Q: The target is excisionase, with this sequence: MNNIVLLVPNDWVSEKVLIAVTGLKPGTITRARKESWLLGREYLHISPDGNPKPSSECMYNRKAVDQWIEAQKKNQPGAKTA

The starting design is a 75-residue minibinder: HERRRVKILMPAYAPEYGVYQMEVQAEGGDPVVVHVKRKDISKAIQEKIENISDDAEVIIRKLKDGSFLVLRFVN

Modelled complex:
Amino acid sequence: MNNIVLLVPNDWVSEKVLIAVTGLKPGTITRARKESWLLGREYLHISPDGNPKPSSECMYNRKAVDQWIEAQKKNQPGAKTA
Amino acid sequence: HERRRVKILMPAYAPEYGVYQMEVQAEGGDPVVVHVKRKDISKAIQEKIENISDDAEVIIRKLKDGSFLVLRFVN
């Protein structure tokens, strides 16, 4: 068993780390970027030269994504209506 | 062709998809994110969205594909 270390995670994480900590599937992340998230809030593009292009890889705000998941509690099928 | 008046809480442009991603809120409603294809709206509206510095209210209409149009600014 690997050692367990309490980490203070960065707010902005790679897709692999986002998947690992949230359990979201890659397809869900792709659809959310397109339909539910805001560039600059839940995700942003990153490039080594500081000038990312639309095709540059994404980084994700772990806390913002957690808030987006939490906000869905009120919309669960059959559990509660507003 | 339901038209709704909403306040823009946070505008963003996503060049990857060619859309504005905007958090909006109707009076009495919860904030929601809508996406608006840049090519579906006039240049005048594009420029206003890209230069929002204050609270702005817009009239929007949902399309069959789930995207929205911004029809005009209220103010």

Where do the two meet?

A: The site centres on the target's loop residues L38, L39 and R41. Around them lie a helical stretch from R33 to S36, the strand residues Y43 and H45, and P54 in another loop. The binder presents three strands and a loop, with its Q21 hydrogen bonding to the target's backbone and Y43. All structures and binding changes here are computed predictions, with no measurement behind them.

Q: The first round is E16L, in the binder's loop. What does it do?

A: E16 forms a salt bridge with target R33 and rests against H45. The replacement is predicted to weaken binding. No reliable bound arrangement emerges, probably because leucine has no charge to pair with the arginine.

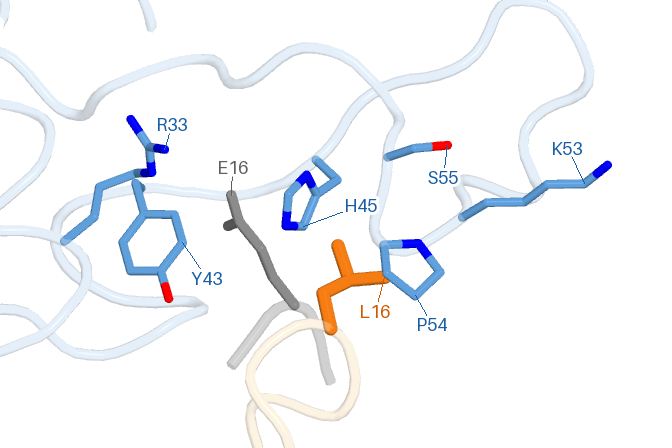
E16L overlaid on the earlier pose, with the old side chain gray, the new one orange, and target residues including R33, Y43 and H45 blue. The close-ups each come from a single predicted structure, whose polar contacts are dashed; the text counts only contacts that most of the models share.

Q: What about A12L, on the binder's first strand?

A: A12 lies against target L38. Leucine here is predicted to weaken binding, and the binder's placement becomes uncertain. Although a larger hydrophobic group can bury more surface, this spot may have room only for a small one.

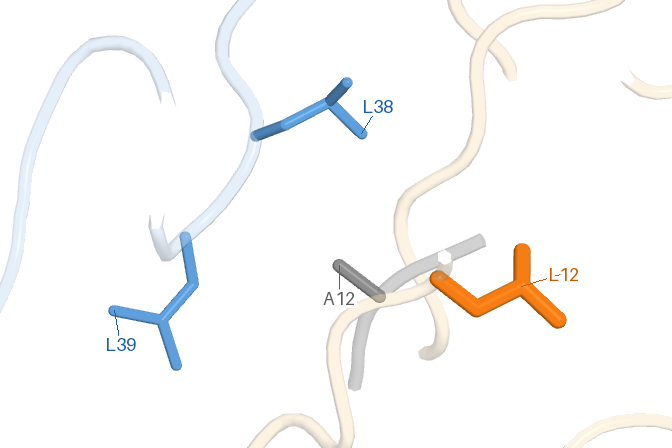
A12L on the earlier pose, beside target L38 and L39.

Q: And E23D, on the second strand?

A: The binder's E23 makes a salt bridge with target R41. Weaker binding is predicted, without a dependable pose. Aspartate keeps the charge but is one carbon shorter, so reach may matter too.

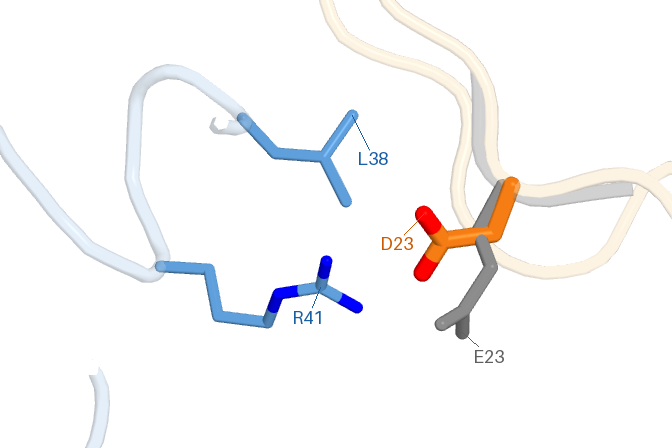
E23D superimposed on the earlier pose, near target L38 and R41.

Q: How does V33L fare on the third strand?

A: The binder's V33 sits against target S36 and L38. Lengthening it is predicted to weaken binding and leaves the complex poorly defined. Compact, beta-branched valine suits a strand and may fit this surface better than leucine.

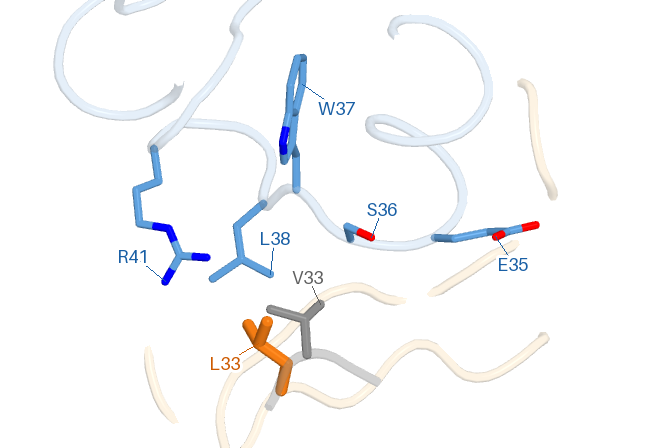
V33L with target E35, S36, W37, L38 and R41.

Q: What happens with two replacements together, M10Q/P15F?

A: The binder's M10 contacts target L38, and its P15 meets target P54. The pair is predicted to weaken binding, with no trustworthy picture of the new contacts. Glutamine is more polar than methionine, while phenylalanine adds bulk and removes proline's restraint on the loop. Either could be responsible.

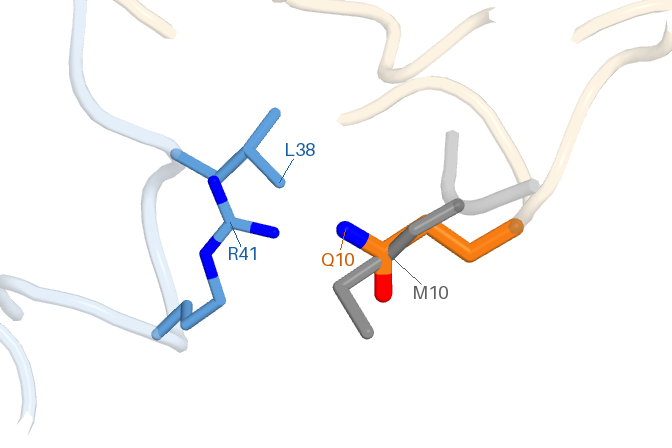
M10Q placed on the earlier pose, with target L38 and R41.

Q: What does E23W do?

A: It replaces the binder glutamate that pairs with target R41, and it is predicted to weaken binding. The variant has no clear docking position. Tryptophan can stack against arginine, but that apparently cannot make up for the lost charge pair.

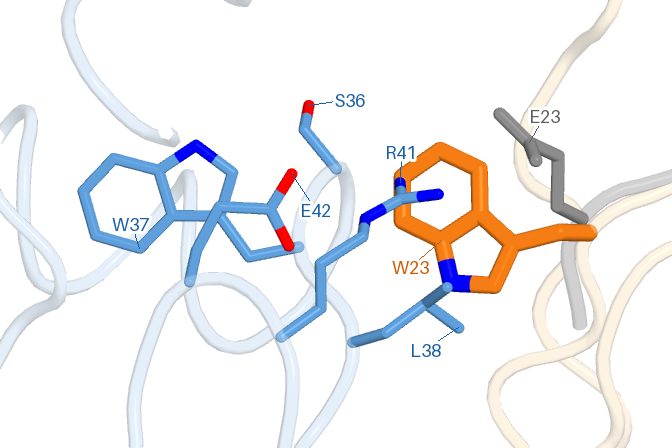
E23W on the earlier pose, among target residues including L38, R41 and E42.

Q: And P11S, on the first strand?

A: The binder's P11 has no consistent contact with the target. Serine is predicted to strengthen binding, so this variant becomes the current lead. S11 just grazes target L38, while the binder's A12 gains contact with target L39. Proline lacks a backbone NH and often distorts strands, so removing it may let this strand settle against the target.

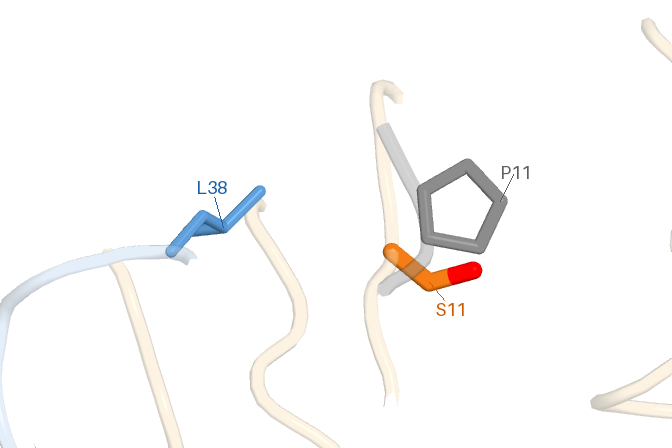
P11S next to target L38.

Q: With S11 in place, what comes of H35Q?

A: H35, on the binder's third strand, leans on target E35. This replacement is predicted to strengthen binding and joins P11S in the current lead. Q35 keeps the contact and adds a hydrogen bond to the backbone of target E35, and the binder's Q21 now also packs against target Y43. The flexible amide probably reaches the backbone more easily than a histidine ring does.

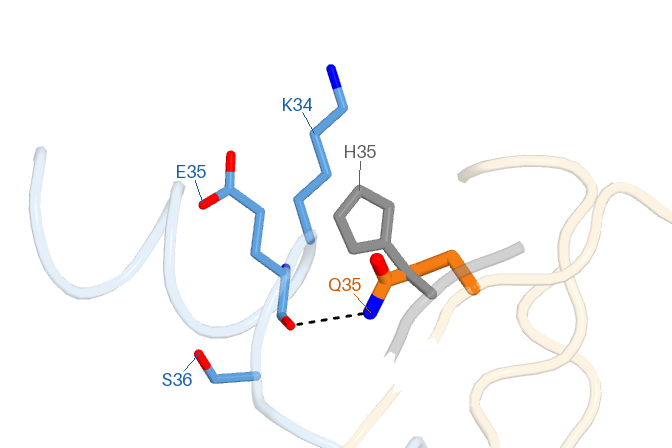
H35Q alongside target K34, E35 and S36.

Q: How does E16Q compare with that lead?

A: There, the binder's E16 has its salt bridge to target R33, and both touches and hydrogen bonds to H45. Glutamine is predicted to weaken binding greatly. Q16 hydrogen bonds to target Y43 and H45 and lies against H45 and P54, but the salt bridge is gone. Since the two side chains are nearly the same shape, the negative charge looks like the important feature.

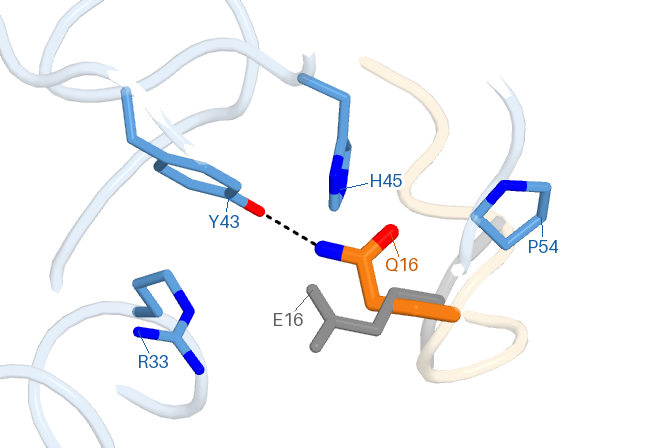
E16Q with target R33, Y43, H45 and P54.

Q: What about M22A/Q35H?

A: The binder's M22 makes no regular target contact, while its Q35 bonds to the backbone of target E35. Much weaker binding is predicted, and the pose is unresolved. Histidine undoes the earlier gain, and trimming methionine might disturb the binder's own packing, but this round cannot separate the two effects.

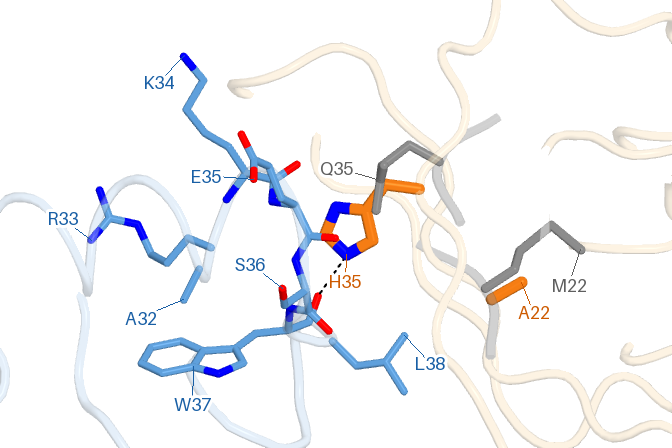
Q35H and M22A with the target stretch from A32 to L38.

Q: And Q35K on its own?

A: In the current lead, Q35 touches target E35 and hydrogen bonds to its backbone. Lysine is predicted to weaken binding. K35 still contacts that glutamate and even forms a salt bridge with it, but loses the backbone bond. That bond, missing with histidine too, seems worth more here than a charge pair that may be exposed to water.

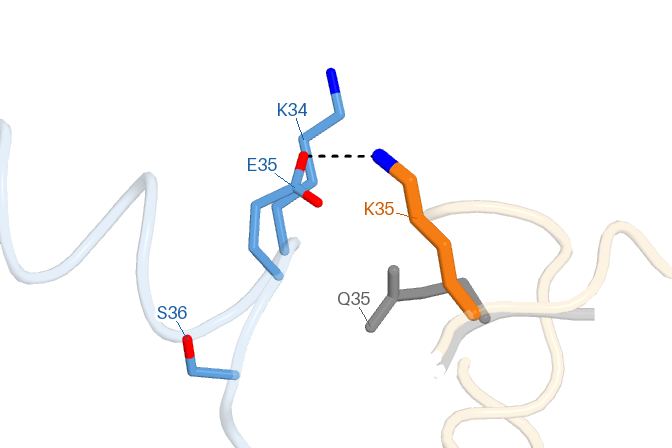
Q35K near target K34, E35 and S36.

Q: E23W comes up again, now on the P11S/H35Q lead. What happens?

A: The binder's E23 still pairs with target R41, and replacing it is again predicted to weaken binding. This time the tryptophan has a defined position, against target L38 and R41. That packing appears to be a poor trade for the salt bridge.

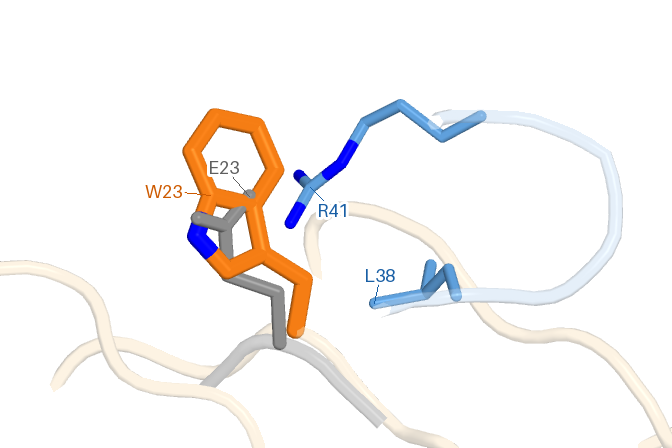
E23W beside target L38 and R41.

Q: What about a small residue there, E23A?

A: This removes the same salt bridge to target R41 and is predicted to weaken binding sharply. No convincing complex results. Alanine offers neither glutamate's charge nor tryptophan's broad surface, which may explain the larger loss.

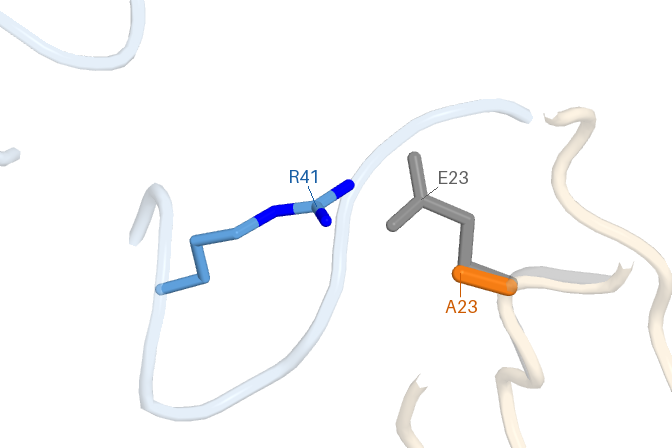
E23A overlaid on the earlier pose, with target R41.

Q: What does D65S do?

A: D65 lies in a binder loop and has no lasting contact with the target. The prediction is a large weakening of binding, with the binder's position left in doubt. The interface contacts do not explain this, though an effect on the loop's shape or the binder's overall charge is possible.

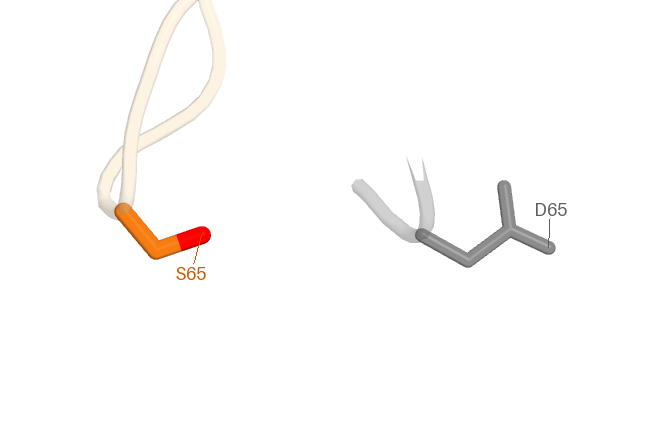
D65S on the earlier pose, with no target residue close enough to draw.

Q: How does M10E/Y17F fare?

A: In the current lead, M10 rests on target L38 and R41. The binder's Y17 lies along target R33 and K34 and hydrogen bonds to R33. Together the replacements are predicted to strengthen binding, and both are carried forward.

E10 keeps the contact with target L38 and forms a salt bridge with R41. F17 still covers target R33 and K34, without the hydrogen bond. Elsewhere, the binder's E16 loses its hydrogen bond to target H45, and its Q21 stops packing against target Y43. The new charge pair plausibly outweighs these losses, but neither replacement appears alone, so neither can take the credit.

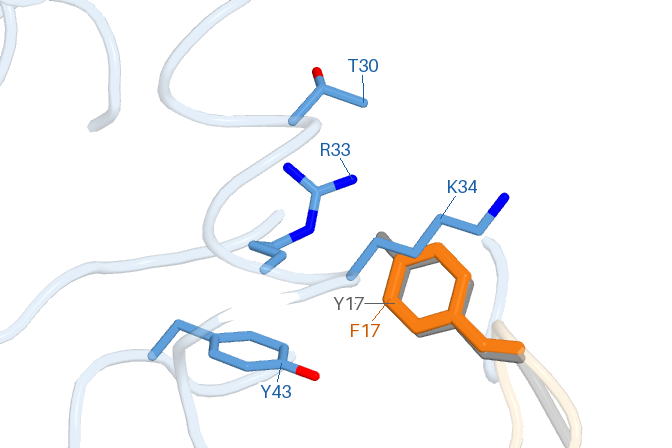
Y17F with target T30, R33, K34 and Y43.

Q: From that lead, what does E10V/E16D give?

A: The binder's E10 pairs with target R41 and touches L38, while its E16 pairs with target R33 and touches H45. This combination is predicted to weaken binding severely, and no reliable contacts can be read. Valine removes one charge and aspartate shortens the reach of the other, so either or both salt bridges may suffer.

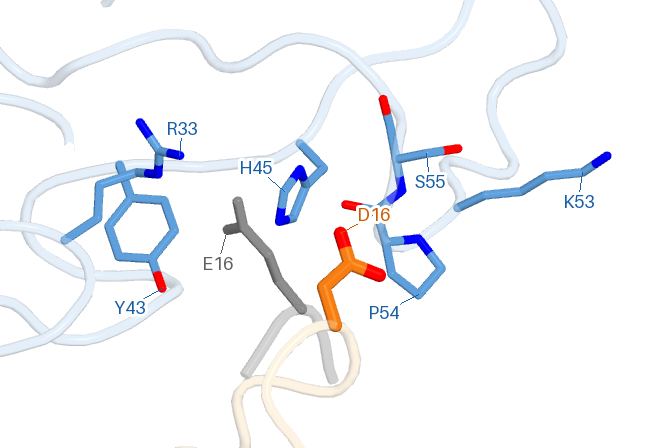
E16D superimposed on the earlier pose, near target residues including R33, Y43 and H45.

Q: And Q21A/D30A?

A: Q21, on the binder's second strand, hydrogen bonds to the target backbone at R33, W37 and L39, bonds to Y43, and lies against L38. The binder's loop residue D30 only brushes target K74. Binding is predicted to weaken greatly, with no settled pose. Losing the glutamine's network is the likelier cause, although a contribution from D30A cannot be excluded.

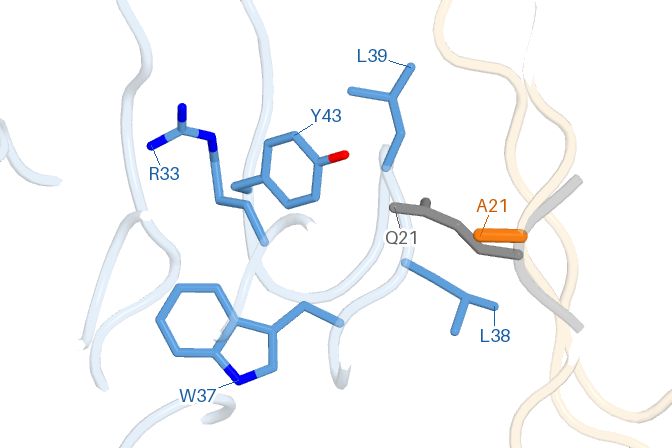
Q21A on the earlier pose, with target R33, W37, L38, L39 and Y43.

Q: What about P15I?

A: The binder's P15 sits against target P54. Isoleucine is predicted to weaken binding by a wide margin, and the variant cannot be placed with confidence. Hydrophobic character alone seems insufficient. Proline may both fit the opposing ring and shape the loop that presents the binder's E16 and F17.

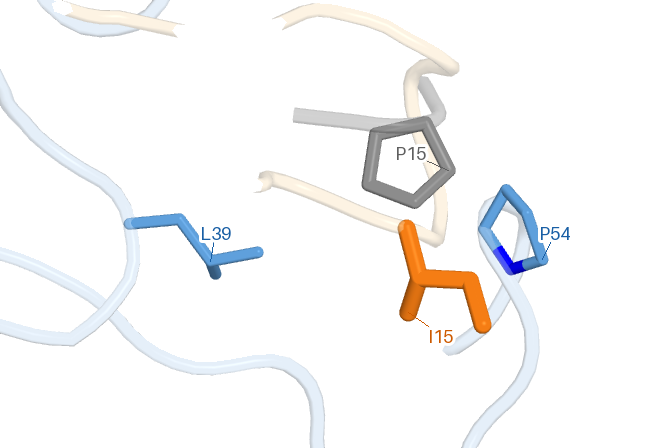
P15I overlaid on the earlier pose, beside target L39 and P54.

Q: Which design comes out best overall?

A: The one carrying M10E/P11S/Y17F/H35Q. It is predicted to bind far more strongly than the starting design, and its interface is modelled with confidence. Its sequence is: HERRRVKILESAYAPEFGVYQMEVQAEGGDPVVVQVKRKDISKAIQEKIENISDDAEVIIRKLKDGSFLVLRFVN

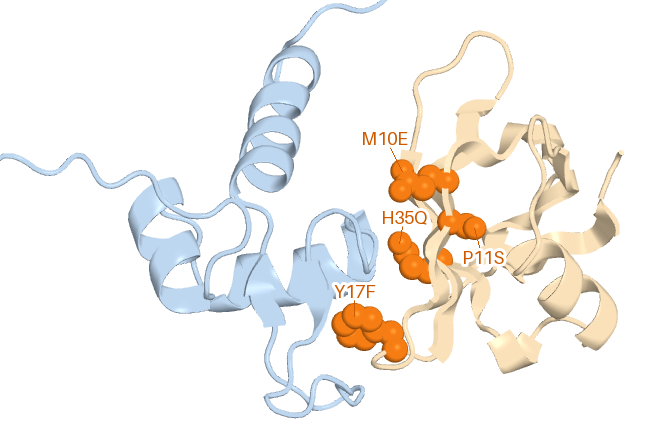
The whole final complex, with the target pale blue, the binder pale orange, and side chains that differ from the start as orange spheres.

Q: So what does this target want from a binder?

A: The predictions favor glutamates facing its arginines: binder E16 for target R33, and binder E23 for target R41. E10 also pairs with that arginine, though its benefit is seen only together with F17, whose ring lies along target R33 and K34. They favor glutamines at binder positions 21 and 35, where the amides can hydrogen bond to the target's backbone.

For packing, they favor compact binder residues: A12 against target L39, V33 against target S36 and L38, and P15 against target P54. Proline suits that loop position, whereas serine does better at position 11 in the strand.

They argue against neutralizing binder E16, shortening or neutralizing E23, enlarging the compact residues, or trading Q35's backbone bond for a salt bridge. Even a binder residue away from the interface, such as D65, should not be assumed free to change.